The target was a PadR family transcriptional regulator from Eubacteriales.

Target sequence: MIQVYYMMNGVTGMSLKHGLLGILNYGSMTGYDLNKVFEDSLSFFWKAQQSQIYRELASLERLGLISSELVVQDGRPNKKVYRITGEGRKELDSWLRSGLSDDLFIKRSGFLMKVFFSGELRPEETARMLRAYLARCEAELKAMEQIPAVIEAHRLPGDRPEKALCWRMTALYGLDYYRMQISWAKKAIAELEAGQ

Starting nanobody (VHH), numbered sequentially along the chain: QVQLVESGGGLVQAGDSLRLACAASGINFHLQIIGWFRQAPGKEREYIARIGLNGDNTYYADSVKGRYTISRDNAKNTAYLQMNSLKPEDTANYYCAAVHILLFRPPNPPPVYWGQGTQVTVSS

A model of the two together, with the target as the first chain:
């Protein structure tokens, strides 16, 4: 039931669930802090809007995987603080230990769908679309280039290196993803222009 | 502006206790992993203790385990190192360090924030 719900309402809901559990496994925090940590860590390979994050937090709380409490603050609005539960930690651990499933290989690209049907356009229009995509990929790559170095600089000497290594591996994947997209887009433009 | 300021060091005798404090400003302290390090003259910096966001996930080096206790008070933006049964070999400059969990995206933040250190001298 829950898996069908997420499939019907958004493909990212299943992975967003475990992303939020993973962050809260570091410690309890407000929804505001959680959004900030998500944006500063996972957003370079997993996009989620703030509203999606809050909806997922509500769902996780209904499932008993997280809990919340209201923290009273002097001279400020009260803040809702979220905490992973024992059941939430079991869910995260089970997911990390699970084997490769077909849903980990789901690929969706609205841009490739547009390219697939671009025979309906004049070649100049398709080339413009491809060049806009290329420029966007170049900007994304530039924005990500220093992230592996930042990750390495964010570990305390003596902490287990495996955590930072795993973070760095996902950042390196993102760099290679945009490098491949750039290479592909250049080839696609060249083929289009050669074919007239 | 990020500042970590250690305090509580001094000259004590073997067997004494000291409590070091690390006061933080300019950061979201409750989202920092806090570590304590020490460096004796002519030696490399030693990682001696760590505490997670809410007092969880403590670590202690074997050289101090059982004698030192790390703690934190997030309401006061302060971490503490209680040092008991001090020995002359504990003589060192003590530093706190802070690193924000999972902070990887720009603007390019400093890698690890360090305090200036506080000297602990244990006479025999």
């Amino acid at each position: 039931m829950i898996q069908v719900y997420y499939m019907m309402n958004g493909v990212t809901g299943m992975s967003l669930k475990h992303g939020l559990l993973g962050i809260l496994n570091y410690g309890s925090m407000t929804g505001y802090d959680l959004n900030k940590v998500f944006e500063d860590s996972l957003s370079f390979f997993w996009k989620a809007q703030q509203s999606q994050i809050y909806r997922e937090l509500a769902s996780l709380e209904r499932l008993g995987l997280i809990s919340s409490e209201l923290v009273v603050q002097d001279g400020r609005p009260n803040k809702k603080v979220y905490r992973i539960t024992g059941e939430g930690r079991k869910e995260l651990d089970s997911w990390l230990r699970s084997g490769l499933s077909d849903d980990l290989f789901i690929k969706r690209s609205g841009f490739l769908m547009k390219v697939f049907f671009s025979g309906e356009l004049r070649p100049e229009e398709t080339a413009r679309m491809l060049r806009a995509y290329l420029a966007r990929c170049e900007a994304e790559l530039k924005a990500m280039e220093q992230i592996p170095a930042v990750i390495e600089a964010h570990r305390l000497p003596g902490d287990r290196p495996e955590k930072a290594l795993c973070w760095r591996m996902t950042a390196l994947y993102g760099l290679d993803y945009y490098r491949m997209q750039i290479s592909w887009a250049k080839k696609a433009i060249a083929e289009l222009e050669a074919g007239q | 502006q990020v500042q970590l300021v250690e305090s509580g060091g001094g000259l004590v005798q073997a067997g004494d206790s000291l409590r070091l404090a690390c006061a933080a400003s300019g950061i979201n302290f409750h989202l920092q992993i806090i570590g304590w390090f020490r460096q004796a003259p002519g030696k490399e910096r030693e990682y001696i203790a760590r505490i997670g966001l809410n007092g969880d996930n403590t670590y202690y080096a074997d050289s101090v385990k059982g004698r030192y206790t790390i703690s934190r008070d997030n309401a006061k933006n302060t971490a503490y190192l209680q040092m008991n049964s001090l020995k002359p070999e504990d003589t060192a400059n003590y530093y706190c360090a802070a690193v924000h969990i999972l902070l990887f995206r720009p603007p390019n933040p400093p890698p690890v924030y360090w305090g200036q250190g506080t000297q602990v001298t244990v006479s025999s």

All structures and outcomes here came from computational predictions assessed at the interface, and none was measured.

## Step 1: Pro110 to glutamine

With glutamine in place of Pro110, in the nanobody's CDR3, predicted affinity was lower. Neither the starting design nor the mutant could be placed reliably on the target, so there were no contacts to compare. Proline restricts the backbone, and removing it may have loosened the loop. The starting sequence remained the working design.

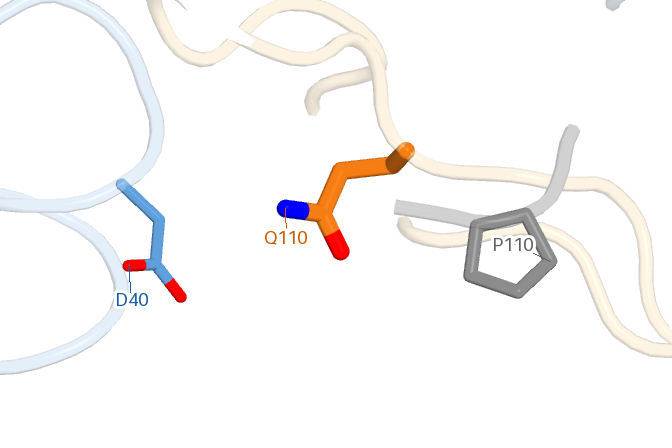
Glutamine (orange) in place of Pro110 (gray), with target Asp40 in blue and the old binder laid onto the new pose. These views use one predicted model apiece and draw its polar contacts as dashes; the text follows the consensus of the predictions, so the two can differ.

## Step 2: Leu102 to isoleucine

Isoleucine in place of Leu102, also in CDR3, made the nanobody less likely to bind, by the model. The mutation kept the side chain's size and hydrophobicity but moved its branch closer to the backbone. The binding mode stayed uncertain, so the loss could not be traced to any contact, and leucine was kept.

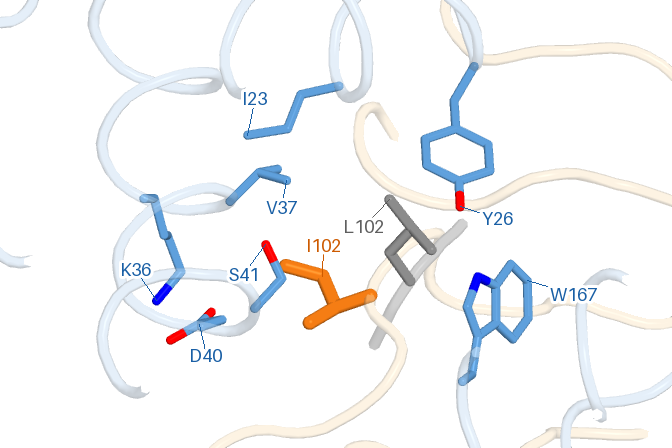
Isoleucine in place of Leu102, with target residues including Tyr26, Val37 and Trp167.

## Step 3: Leu31 to asparagine

In CDR1, asparagine in place of Leu31 lowered predicted affinity. A polar amide replaced a hydrocarbon of similar size, which may have removed a useful nonpolar surface. Neither version had a dependable pose to check that against. The mutation was dropped.

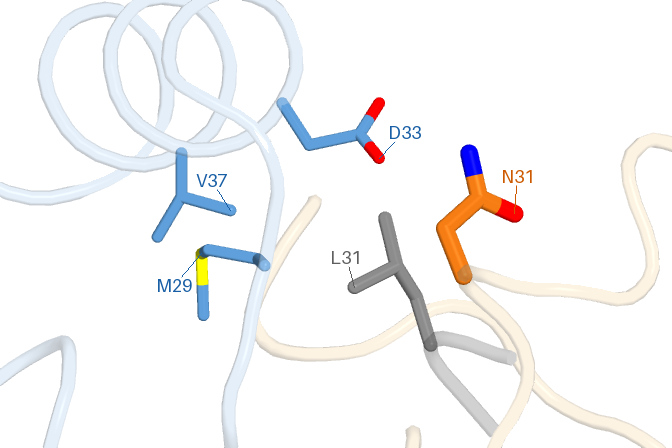
Asparagine in place of Leu31, with target Met29, Asp33 and Val37.

## Step 4: Ile33 to asparagine

Asparagine in place of Ile33, further along CDR1, left the design less likely to bind, according to the model. This was another exchange of a hydrophobic side chain for a polar one, and again the complex was too uncertain to explain the result. The working design kept Ile33.

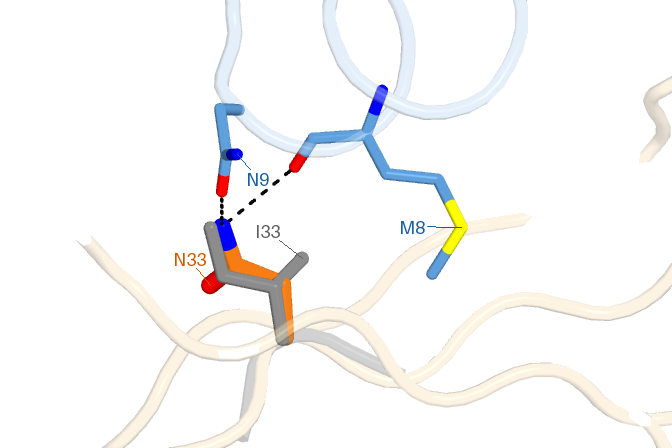
Asparagine in place of Ile33, with target Met8 and Asn9 and the old binder laid onto the new pose.

## Step 5: Asn54 to serine

With serine in place of Asn54, in CDR2, predicted affinity was lower. Serine is shorter than asparagine but likewise neutral and able to form hydrogen bonds. The nanobody still had no well-defined position on the target, so no contact accounted for the difference, and the mutation was discarded.

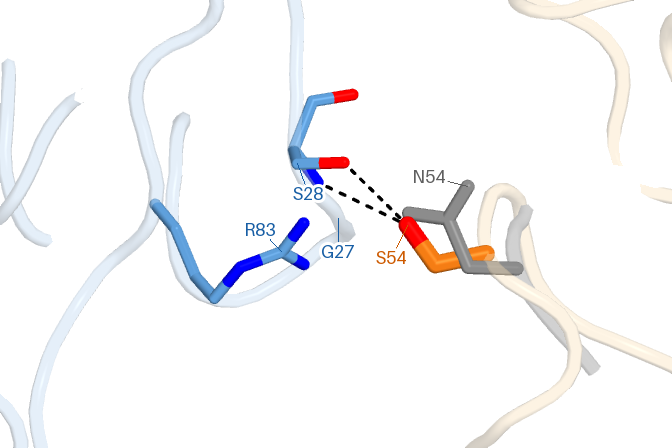
Serine in place of Asn54, with target Gly27, Ser28 and Arg83.

## Step 6: Ile101 to threonine

Threonine in place of Ile101, in CDR3, made binding less likely, by the model. Threonine keeps isoleucine's branching but is smaller and carries a hydroxyl. Lost hydrophobic surface was a possible cause, though neither structure was reliable enough to show it. The working design stayed as it was.

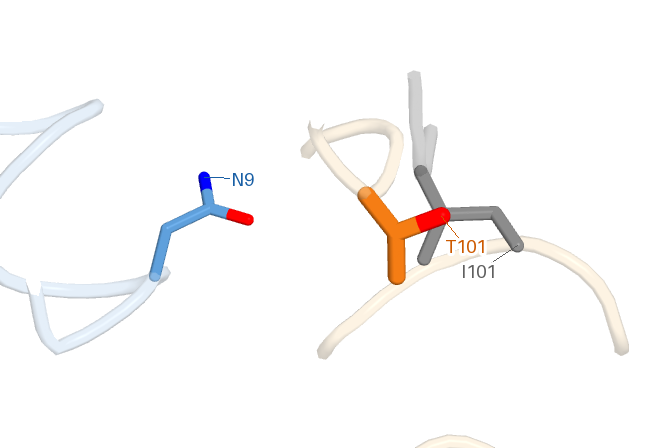
Threonine in place of Ile101, with target Asn9 and the old binder laid onto the new pose.

## Step 7: Asn54 to aspartate

With aspartate in place of Asn54, in CDR2, predicted affinity was higher. For the first time, the nanobody took up a convincing position on the target. Asp54 lay against target Gly27 and Ser28, formed hydrogen bonds to both the backbone and side chain of Ser28, and made a salt bridge with target Arg83.

Aspartate has nearly the shape of asparagine but carries a negative charge. Since neither neutral asparagine nor neutral serine had produced a reliable pose, pairing with the positive arginine was probably what mattered. This mutant became the working design.

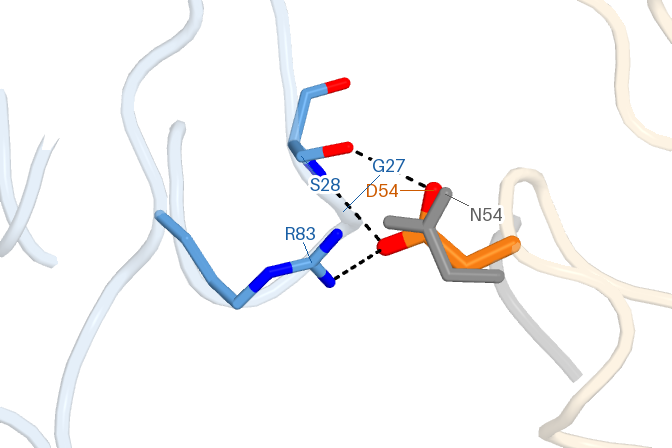
Aspartate in place of Asn54, with target Gly27, Ser28 and Arg83.

## Step 8: Val112 to threonine

Threonine in place of Val112, late in CDR3, left predicted affinity about the same. Valine had only grazed target Ala153, and threonine did likewise. The two have similar shapes, and so marginal a contact apparently made little distinction between a methyl and a hydroxyl. Valine was retained.

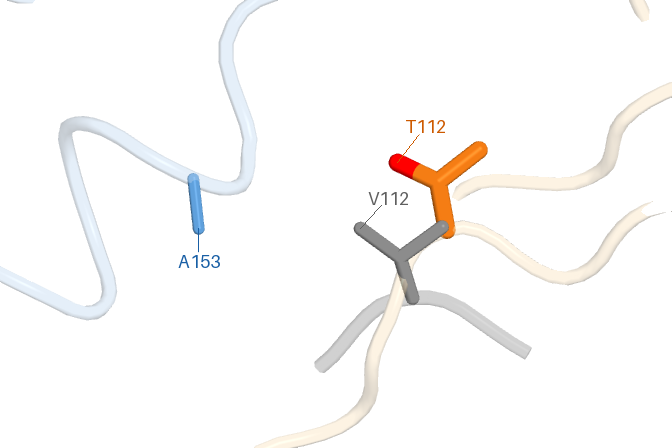
Threonine in place of Val112, with target Ala153.

## Step 9: Leu102 to arginine

Arginine in place of Leu102, in CDR3, made the nanobody far less likely to bind, by the model. In the working design, leucine had nestled against target Tyr26, Val37 and Trp167, and with arginine the complex was no longer predicted reliably. That aromatic and aliphatic patch probably could not accommodate a long side chain whose charge is costly to take out of water. Leucine stayed.

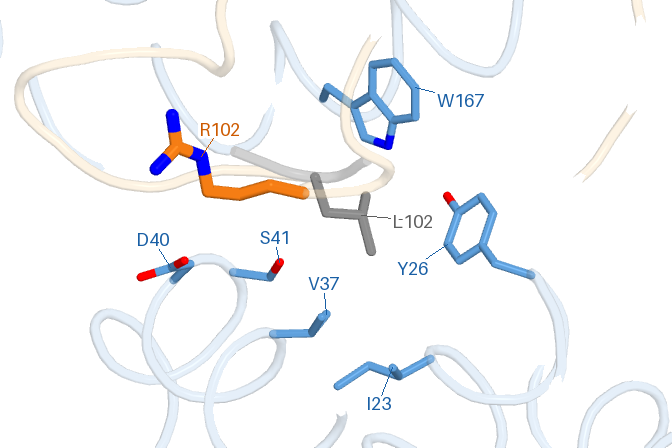
Arginine in place of Leu102, with target residues including Tyr26, Val37 and Trp167.

## Step 10: Leu31 to alanine

With alanine in place of Leu31, in CDR1, predicted affinity was much lower. Leucine had rested on target Met29, Asp33 and Val37, whereas the mutant had no trustworthy pose. A lone methyl group was presumably too short to cover that surface. Together with the asparagine in step 3, this suggested that the position needed both reach and hydrophobicity, and the working design kept Leu31.

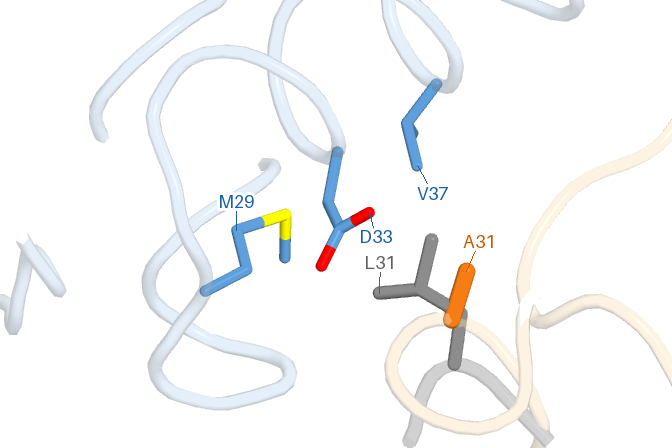
Alanine in place of Leu31, with target Met29, Asp33 and Val37.

## Step 11: Ile34 to valine

Valine in place of Ile34, in CDR1, made the nanobody more likely to bind, by the model. Neither residue touched the target consistently, but contacts shifted elsewhere. Framework Tyr47 gave up its contact with target Pro157 and gained a hydrogen bond to target Asp159. Framework Trp114 now lay against that proline, and CDR2 Leu53 reached target Tyr26.

Removing one carbon may have let the nanobody's own side chains settle differently, adjusting the face it presented to the target. Any such effect was indirect. Val34 joined Asp54 in the working design.

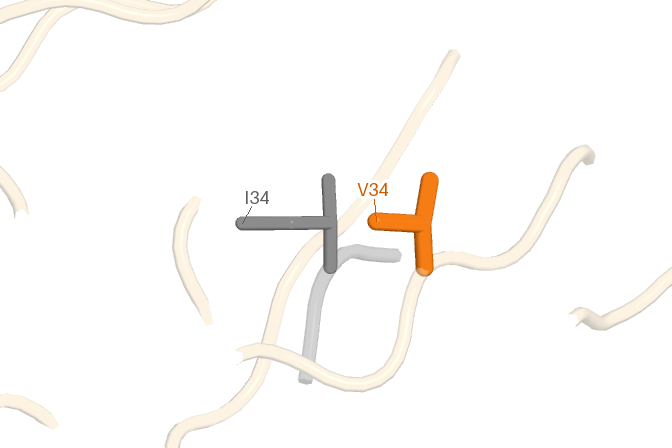
Valine in place of Ile34, with no target residue near enough to be drawn.

## Step 12: Phe104 to tyrosine

Tyrosine in place of Phe104, in CDR3, sharply lowered predicted affinity. Phenylalanine had sat among target Ser41, Ile151, His154 and Trp167, while its backbone formed a hydrogen bond with that of target Asp40. With tyrosine, the binding mode became uncertain. The only addition was a hydroxyl at the ring's tip, which may have lacked room or a polar partner in this largely hydrophobic site. The mutation was not kept.

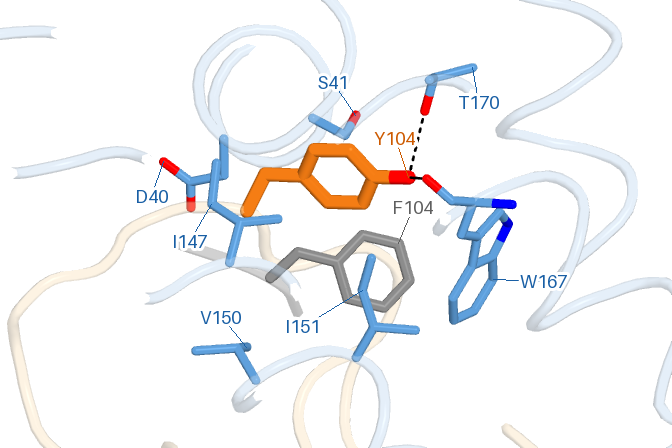
Tyrosine in place of Phe104, with target residues including Ser41, Ile147, Ile151 and Trp167.

## Step 13: Leu102 to phenylalanine

With phenylalanine in place of Leu102, in CDR3, the model rated binding far less likely. The ring kept leucine's contacts with target Tyr26, Val37 and Trp167 and added target Ile23 and Ser41. However, two framework interactions gained in step 11 disappeared: Tyr47 lost its hydrogen bond to target Asp159 and returned to target Pro157, while Trp114 came away from that proline.

The bulkier ring may have nudged the whole nanobody, so that extra local contact cost it fit elsewhere. With isoleucine and arginine also predicted to be worse, the site seemed to favor leucine's particular shape as well as its hydrophobicity. Leu102 remained.

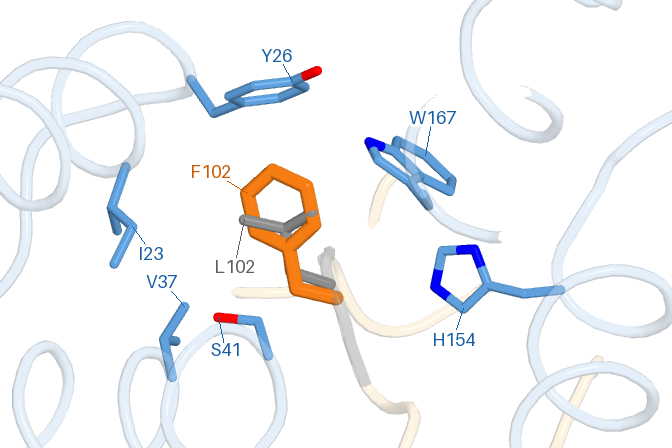
Phenylalanine in place of Leu102, with target residues including Ile23, Tyr26, Val37, Ser41 and Trp167.

## Step 14: Leu53 to tyrosine

Tyrosine in place of Leu53, in CDR2, gave a much lower predicted affinity. Leucine had pressed against target Tyr26 and Gly27, and the mutant could not be positioned with confidence. Contact with a glycine means lying close to the target's backbone, so a large, rigid ring probably had too little space. It may also have disturbed the nanobody's neighboring Asp54. The working design was unchanged.

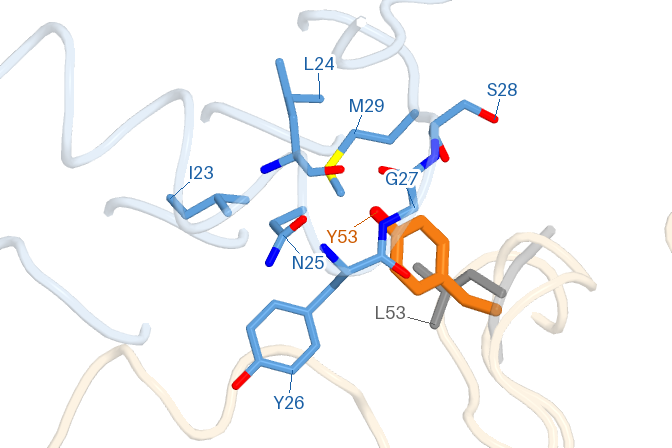
Tyrosine in place of Leu53, with the variant laid onto the earlier design's pose and target residues Ile23 through Met29 drawn.

## Step 15: Leu103 to alanine

Alanine in place of Leu103, in CDR3, raised predicted affinity. Leucine had leaned on target Asp40, and its backbone had formed a hydrogen bond to target His154. Alanine only brushed target Asp40, Val150 and His154. Meanwhile, the nanobody's Arg105 exchanged packing against target Glu39 for target Phe44, and came close to the similarly charged target Lys47.

The contacts did not fully explain the gain, since a lost hydrogen bond and adjacent positive charges would normally count against a design. The smaller residue may have allowed the loop to settle more favorably around Phe44. Ala103 was carried forward.

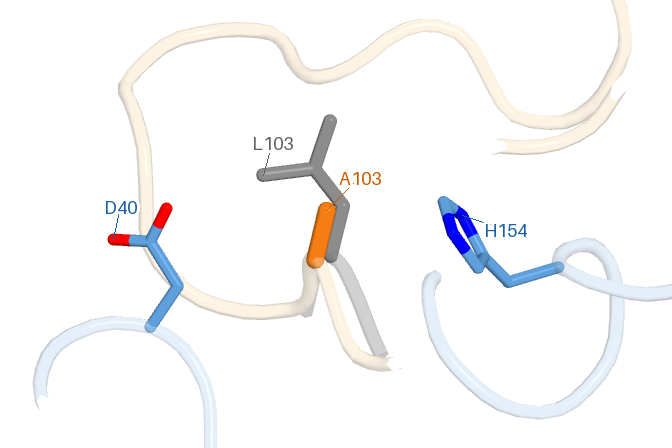
Alanine in place of Leu103, with target Asp40 and His154.

## The resulting design and what the predictions favored

The best design combined aspartate in place of Asn54, valine in place of Ile34 and alanine in place of Leu103. By the model, it was far more likely to bind than the starting nanobody, and its interface was predicted with confidence.

Final sequence: QVQLVESGGGLVQAGDSLRLACAASGINFHLQIVGWFRQAPGKEREYIARIGLDGDNTYYADSVKGRYTISRDNAKNTAYLQMNSLKPEDTANYYCAAVHILAFRPPNPPPVYWGQGTQVTVSS

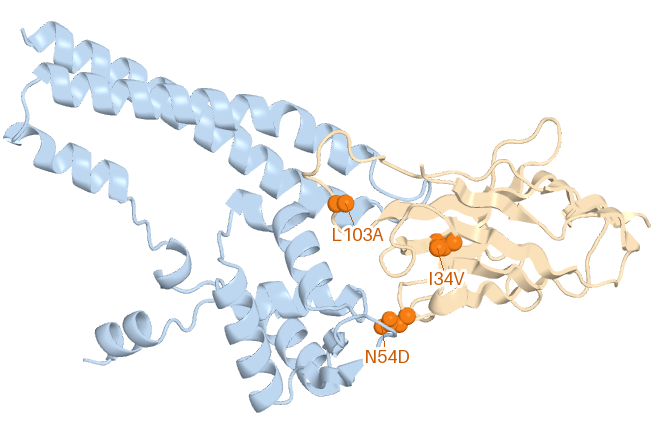
The final complex, with the target in pale blue, the nanobody in pale orange and its mutated side chains Val34, Asp54 and Ala103 as orange spheres.

The predictions favored a closely fitted hydrophobic center with a charged anchor beside it. In CDR3, that meant leucine at 102 against target Tyr26, Val37 and Trp167, and phenylalanine at 104 against target Phe44, Ile151, His154 and Trp167. Leucine was also preferred at 31, beside target Met29, and at 53, over target Tyr26 and Gly27. The anchor was aspartate at 54, facing target Ser28 and Arg83. Smaller side chains were favored at 34 and 103, apparently for indirect reasons.

A further contact area joined the nanobody's Phe37, Tyr47, Arg50 and Trp114 to the target loop from Leu156 to Asp159, including a salt bridge between Arg50 and Asp159. Those nanobody positions were never mutated, but predicted affinity rose and fell along with contacts there.

The changes to avoid, on these predictions, were positive charge, altered branching or an aromatic ring at 102, tyrosine at 53 or 104, a short or polar side chain at 31, and loss of the negative charge at 54.